Q: The target is the bacterial ribonuclease VapC.

Target sequence: MHKILLDTGAFVALLDKSEGKHVQCAEFLKTFNGEIYTTEPVLTETLYLLGPSIKAERACVDFILQGGVTLVPQSHESLSRAIILMEKYKDIPMDFADATLVVLAEETDIDEVLTLDRKGFQAYRIHGRKSFRIWPR

Starting binder: FDLDFSTLTPEEAEEYRKGLEAILKDDSLSPEQKATLIFLLNGEYFGVDLDLDPDSPGAKRRDRYFARKGDDDEDDNSPEGKRLRATRRELEQ

Predicted structure:
């Protein structure tokens, strides 16, 4: 069973047919046999970018509520680790949503991510060592 | 998604119903996989196009977000990949 993290840009692209990478993200998910995970900061950022379209915002939330994406909350431990990562990667920079995904990768050993921020995720390391496998190709 | 069937031709509505039935009947799919495939199916037939007004506040927020994330809209630096990016930029003018 494959597990993959979902980043903001790809989430927006899945919901908006006008995004240049919409087809690539959708086609990847059609063939993906596994579980999709994301974090509350990613969801917050995604909803902000989909606004003011309540139709798109509703589709986003319903995808999670129907079990398509598992939403992982932050803890004191994950927040502590996230800020350490943001300091380490300040020159990219790493935003808070990205940091929460890298922490989730460290906590779960998920090393695959669906993202349009290839430059950022190519640089990030899980436990300071392991590279992400980035989708769509 | 808003499942407004009045936006579909009879042929599209039939294709949608067949697609949905195939997903729901497939006992090899987990509930999570069914939710993902139904989401993608709904997007094909009832999806939104948020950039119909490129000057809207929403479109500008998305433009700023993707600009800040760098210029990674193409992974392929082969001659073909470079041509594709150049063509896309011309069409977006």

A: All structures and binding outcomes here are computed predictions, not measurements.

Q: The first step is Phe66Ile. In the binder's third helix, Phe66 rests against target Gly9 and Glu19. Where does the variant land relative to the starting design, our reference?

A: On par, by prediction. Ile66 makes no lasting contact, while binder Tyr65 gains a hydrogen bond to target Glu45. The ring seems dispensable here, and the reference stays.

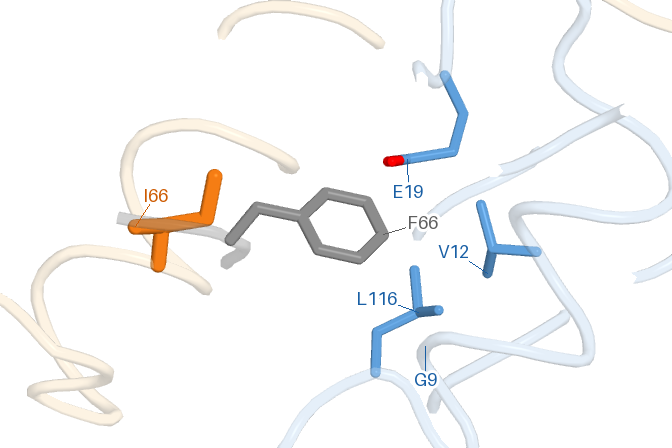
Phe66Ile near target Gly9, Val12 and Glu19, with the old side chain gray, the new one orange and target residues blue. Dashes in these pictures mark polar contacts in a single prediction; the text goes by what most predictions agree on, which may be fewer bonds.

Q: Glu32, in helix 2, grazes target Gly67 and Gly68, while loop residue Glu74 has no steady partner. Does Glu32Tyr+Glu74Trp hold onto the target as well as before?

A: Yes, just as well in the model. Tyr32 meets target Glu35, and Trp74 reaches target Ile92, Lys119, Gln122 and Ala123. The added contacts bring no evident benefit, so neither change is kept.

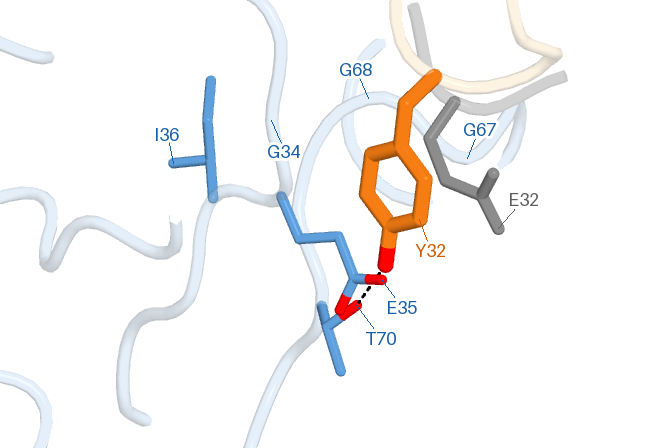
Glu32Tyr beside target Glu35, Gly67 and Gly68.

Q: Loop residue Asp49 hydrogen-bonds to target Ser18 and sits near target Asp16. Is Asp49Arg expected to enhance or reduce affinity?

A: It is expected to enhance it, and becomes the reference. Arg49 still touches Ser18, and the backbone of binder Leu50 gains a hydrogen bond to that serine. Removing a negative charge beside Asp16 probably relieves repulsion.

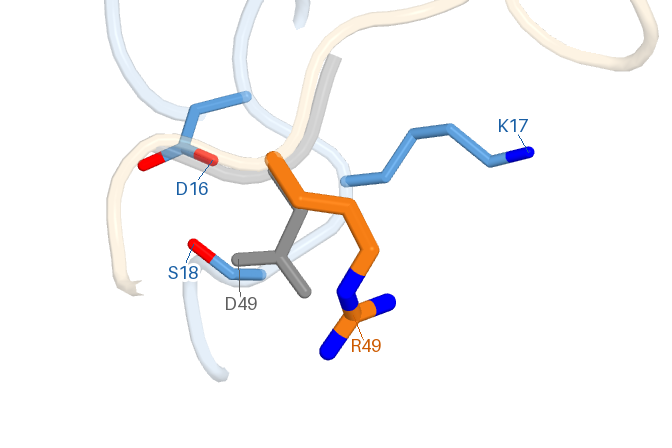
Asp49Arg beside target Asp16, Lys17 and Ser18.

Q: Arg88, in helix 4, leans on target Ala123. Would you categorise Arg88Lys as enhancing, reducing or neutral for affinity?

A: Neutral, as computed. Lysine keeps the charge but loses the contact, which apparently matters little. Arg88 stays.

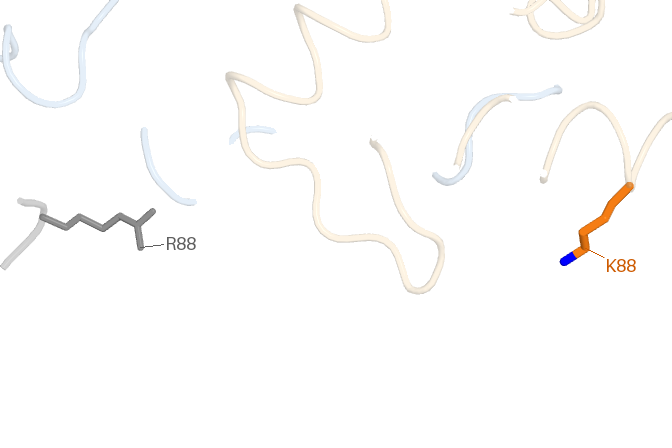
Arg88Lys, with the old binder overlaid on the new pose and no target residue close enough to draw.

Q: Its neighbour Thr87 only brushes target Asp91. Imagine a binder differing from the reference by just Thr87Asn+Arg88Val. How would its affinity compare?

A: Predicted affinity is roughly unchanged, so the reference stands. Neither new residue engages the target, suggesting that this end of helix 4 contributes little.

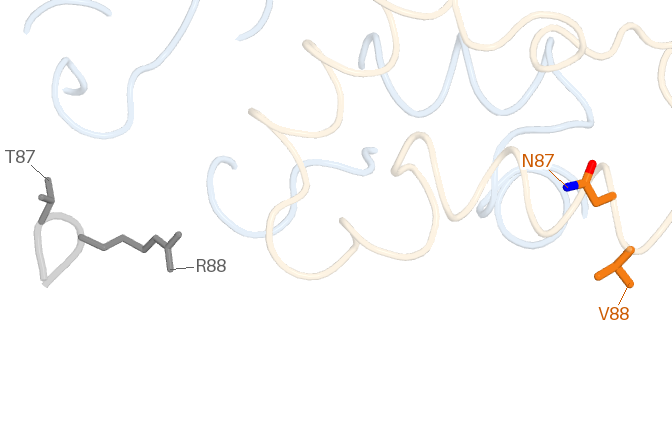
Thr87Asn+Arg88Val, with the old binder overlaid on the new pose and no target residue within drawing range.

Q: Would the binder bind better or worse after Thr87Ile alone, replacing that light touch on target Asp91?

A: Neither; it is predicted to be similar. The more hydrophobic isoleucine finds no stable partner on the target and is not adopted.

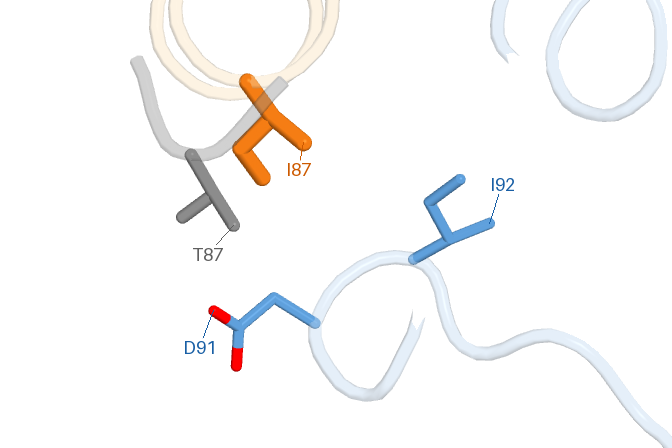
Thr87Ile near target Asp91 and Ile92.

Q: Also in helix 4, Glu80 has no steady contact and Leu84 lies against target Ile92. Where does Glu80Gln+Leu84Arg land relative to the reference?

A: Above it in the predictions, and both changes carry forward. Gln80 hydrogen-bonds to the backbone of target Ser18 and Gly20, while Arg84 forms a salt bridge with target Glu19. A more positive surface plausibly suits this acidic loop, though the two contributions cannot be separated.

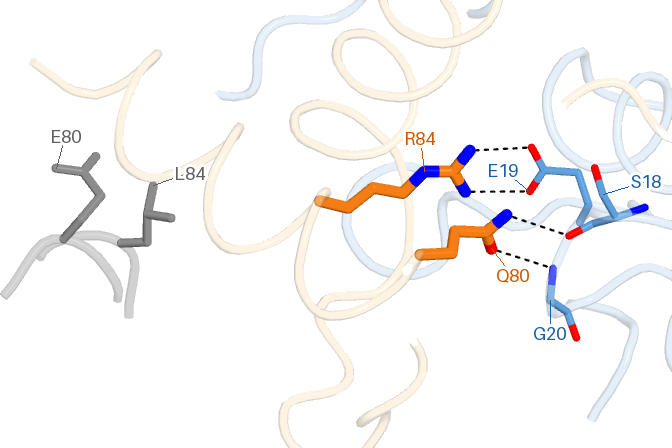
Glu80Gln+Leu84Arg by target Ser18, Glu19 and Gly20, with the old binder overlaid on the new pose.

Q: In the binder's loops, Asp2 touches target Lys55, and Arg49 touches target Lys17 and Ser18. Does Asp2Glu+Arg49Gly hold on as well?

A: Just as well, as modelled, leaving the reference in place. Glu2 loses its contact and Gly49 only skims the target, while binder Arg62 gains a salt bridge to target Asp16. This suggests that the earlier gain at position 49 owes more to losing aspartate than to adding arginine.

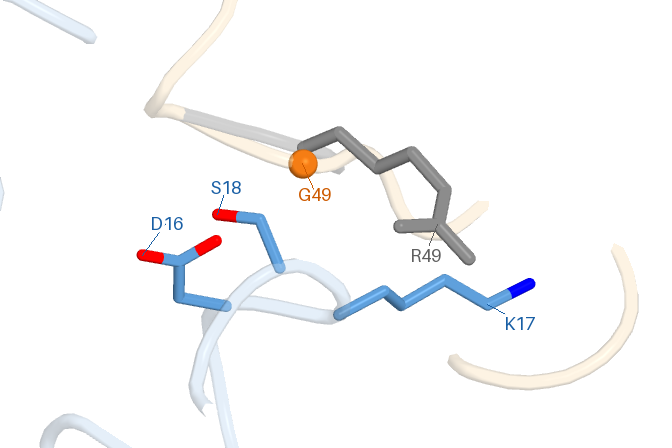
Arg49Gly beside target Asp16, Lys17 and Ser18.

Q: In helix 2, Thr36 sits against target Leu29 and Phe63, and Phe39 against target Leu14, Leu15 and Phe63. Is Thr36Trp+Phe39Tyr expected to enhance or reduce affinity?

A: It is expected to reduce it sharply, so both are dropped. Trp36 touches target Leu29 and Ile36 but not Phe63. Tyr39 loses target Leu14 and hydrogen-bonds to the backbone of target Ala59. This hydrophobic patch may poorly accommodate the bulky indole, the polar hydroxyl, or both.

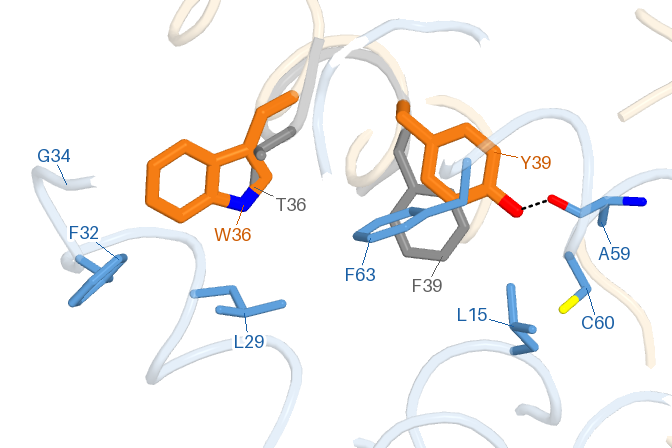
Thr36Trp+Phe39Tyr among target Leu15, Leu29, Ala59 and Phe63.

Q: On the same helix, Gln33 hydrogen-bonds to target Asn33, and Ala35 touches target Gly67. How would you categorise Gln33Ser+Ala35Gln?

A: Affinity-neutral by prediction, and not retained. Ser33 preserves the bond and adds one to the backbone of target Gly34, while Gln35 lies against target Gln66. These look like even trades.

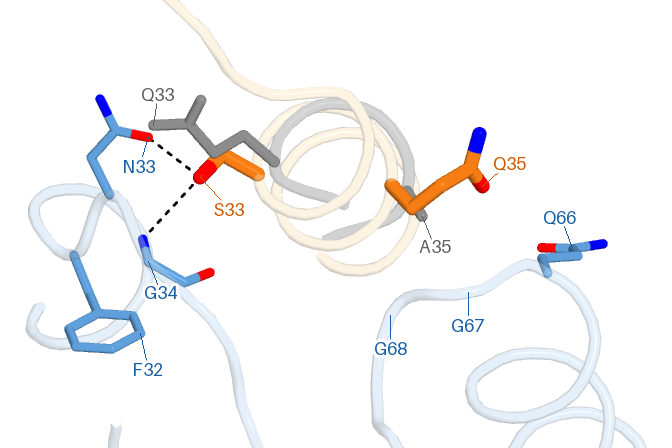
Gln33Ser+Ala35Gln near target Asn33, Gly34, Gln66 and Gly67.

Q: Binder loop residue Leu50 nestles among target Asp16, Leu50 and Ala56, and binder Phe66 covers target Gly9, Val12 and Glu19. Imagine the reference with Leu50Phe+Phe66Val. How would affinity compare?

A: Predicted affinity is far lower, so the reference holds. Phe50 keeps its backbone hydrogen bonds but exchanges target Ala56 for Ser53. Val66 loses contact, and binder Asp71 loses its bonds to target Leu116 and Arg118. Since Phe66Ile is tolerated, a poor fit of the larger Phe50 is the likelier cause, though it is not isolated.

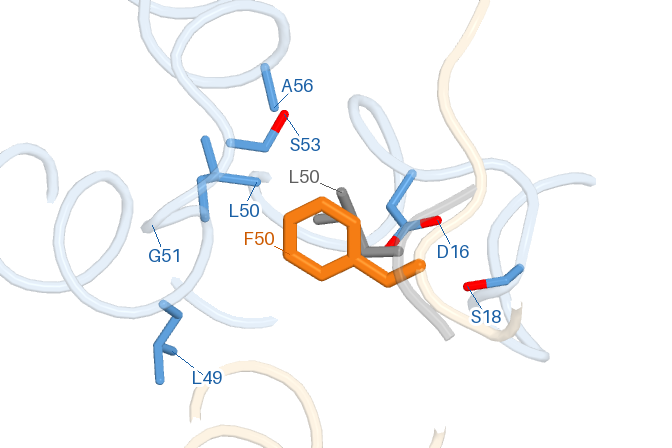
Binder Leu50Phe among target Asp16, Leu50, Ser53 and Ala56.

Q: Binder Glu32 lies near the like-charged target Glu35, and loop residue Asp71 bonds to the backbone of target Leu116 and Arg118. Is binding better or worse after Glu32Asp+Asp71Pro?

A: Neither, according to the model, and the pair is set aside. Asp32 retains the unfavorable charge pairing. Proline, which lacks a backbone NH, gives up the hydrogen bonds but rests against target Lys21 and Leu116, perhaps compensating.

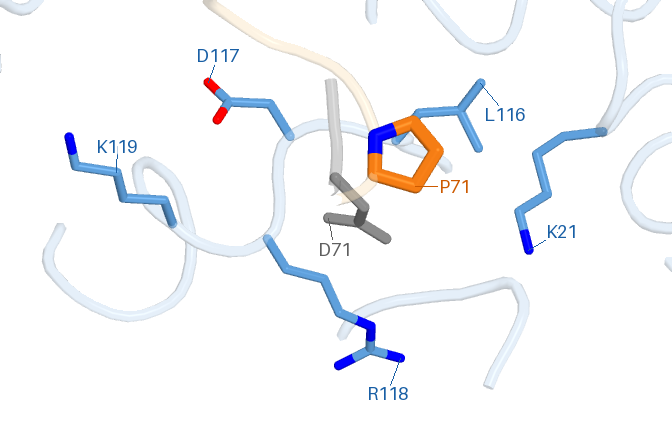
Asp71Pro near target Lys21, Leu116 and Arg118.

Q: Back in helix 2, Ala35 touches target Gly67, and Phe39 spans target Leu14, Leu15 and Phe63. Where does Ala35Gln+Phe39Ile land?

A: Below the reference in predicted binding, so it is discarded. Gln35 hardly reaches target Gln66, Ile39 keeps only Phe63, and binder Thr36 loses target Leu29 and Phe63. Ala35Gln is tolerated alongside Gln33Ser, which points to the missing aromatic ring as the probable cause.

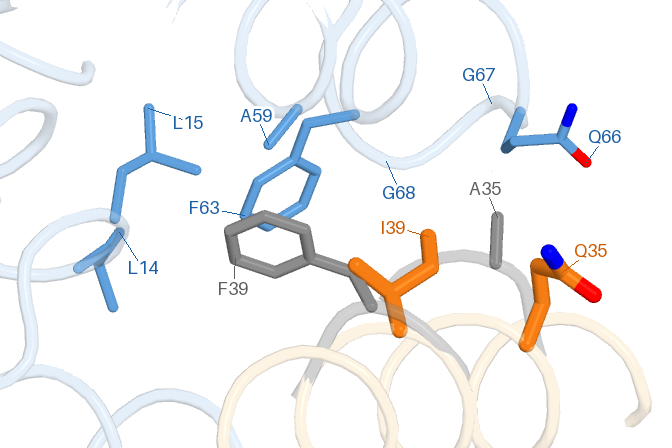
Ala35Gln+Phe39Ile near target Leu14, Leu15, Phe63 and Gln66.

Q: Ala13, in helix 1, has no steady contact, whereas Thr36 meets target Leu29 and Phe63. Does Ala13Thr+Thr36Val still hold on as well?

A: Yes, equally well in the prediction, so the reference is unchanged. Thr13 stays out of contact, and Val36 keeps both partners while adding target Gly68. Valine resembles threonine in shape, so size may matter more here than the hydroxyl.

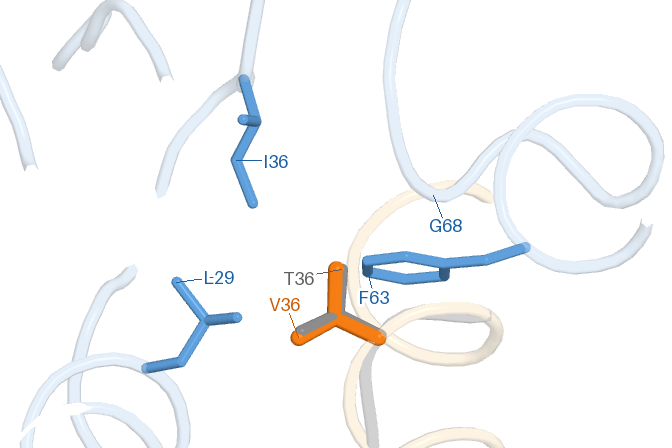
Thr36Val among target Leu29, Phe63 and Gly68.

Q: Gly43, in helix 2, just grazes target Lys17, and loop residue Asp72 has no regular partner. Is Gly43Val+Asp72Leu expected to enhance or reduce affinity?

A: It is expected to enhance it, making this the new reference. Val43 packs against Lys17, and binder Arg68 gains a salt bridge to target Asp95, while Leu72 makes no steady contact. Valine may fill a gap, and removing an acid may help near the target's aspartates, but neither change can take sole credit.

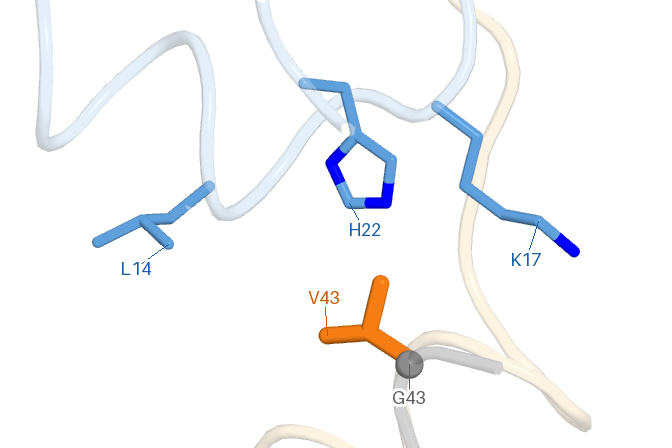
Gly43Val near target Leu14, Lys17 and His22.

Q: Val43 now touches target Lys17. In helix 3, Arg62 forms a salt bridge with target Asp16 and bonds to the backbone of target Leu49. Which category fits Val43Glu+Arg62Met?

A: Affinity-reducing, as computed, so neither is kept. Glu43 trades packing on Lys17 for a backbone hydrogen bond. Met62 touches target Val12 and Leu49 but cannot reproduce arginine's polar interactions. Either loss could explain the decline.

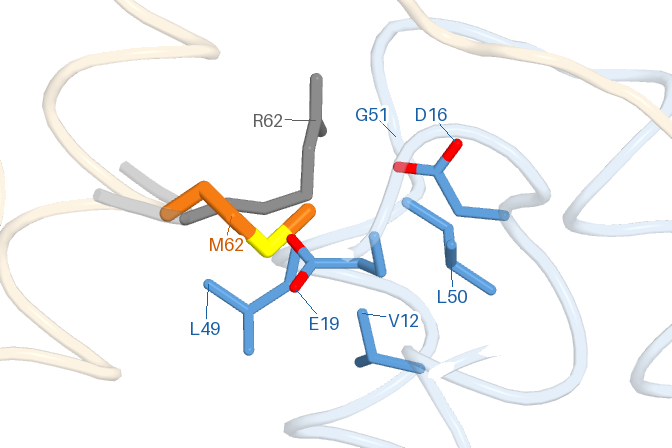
Arg62Met near target Val12, Asp16 and Leu49.

Q: In helix 2, Gln33 hydrogen-bonds to target Asn33, and the backbone of Phe46 bonds to target Lys55. Imagine only Gln33Leu+Phe46Trp differing from the reference. How would affinity compare?

A: It is predicted to be comparable, and the reference stays. Leu33 still touches Asn33 without the hydrogen bond, which seems expendable. Trp46 keeps the backbone bond, an interaction that needs no particular side chain.

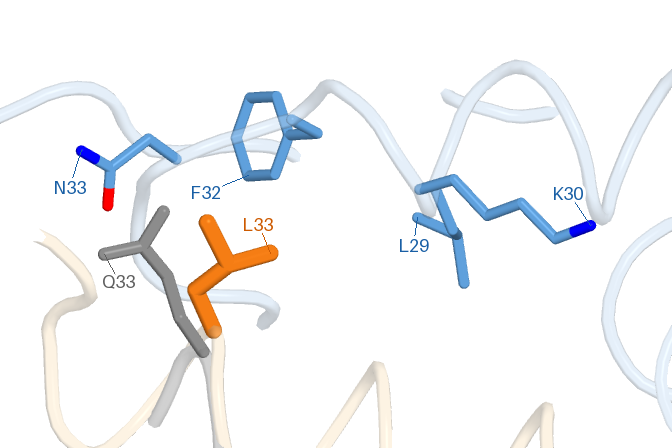
Gln33Leu near target Leu29, Lys30 and Asn33.

Q: Which design is best overall?

A: The one carrying Gly43Val+Asp49Arg+Asp72Leu+Glu80Gln+Leu84Arg. It is predicted to bind far better than the start, with a confidently modelled interface.

Its sequence: FDLDFSTLTPEEAEEYRKGLEAILKDDSLSPEQKATLIFLLNVEYFGVRLDLDPDSPGAKRRDRYFARKGDLDEDDNSPQGKRRRATRRELEQ

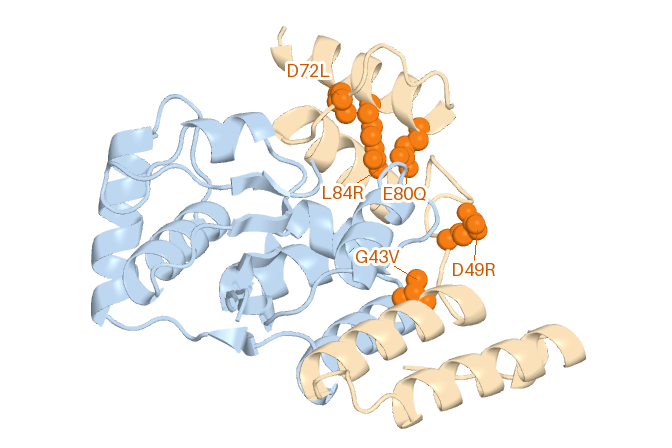
The whole final complex, with the target pale blue, the binder pale orange and side chains that differ from the start as orange spheres.

Q: What does this target want from a binder?

A: The predictions favor a closely fitted, largely hydrophobic face on helix 2. That means compact threonine or valine at 36, phenylalanine at 39 and, possibly helping, valine at 43. Together with Leu40, which is never varied, they cover target Leu14, Leu15, Lys17, Leu29 and Phe63. The following binder loop grips target Asp16 through Ser18 by backbone hydrogen bonds, and appears to prefer leucine at 50 and a non-acidic residue at 49.

Elsewhere, the favored design meets acids with positive charges: binder Arg62 pairs with target Asp16, binder Arg68 and Lys69 with target Asp95, and binder Arg84 with target Glu19. Neutral Gln80 on the binder adds hydrogen bonds to the target's backbone. Binder positions 32, 33, 87 and 88 look permissive.

The predictions argue against aspartate at 49. Less certainly, because the changes come in pairs, they disfavor bulky rings at 36 or 50, replacing Phe39, and giving up Val43 and Arg62 together. Extra contacts alone do not ensure better predicted binding.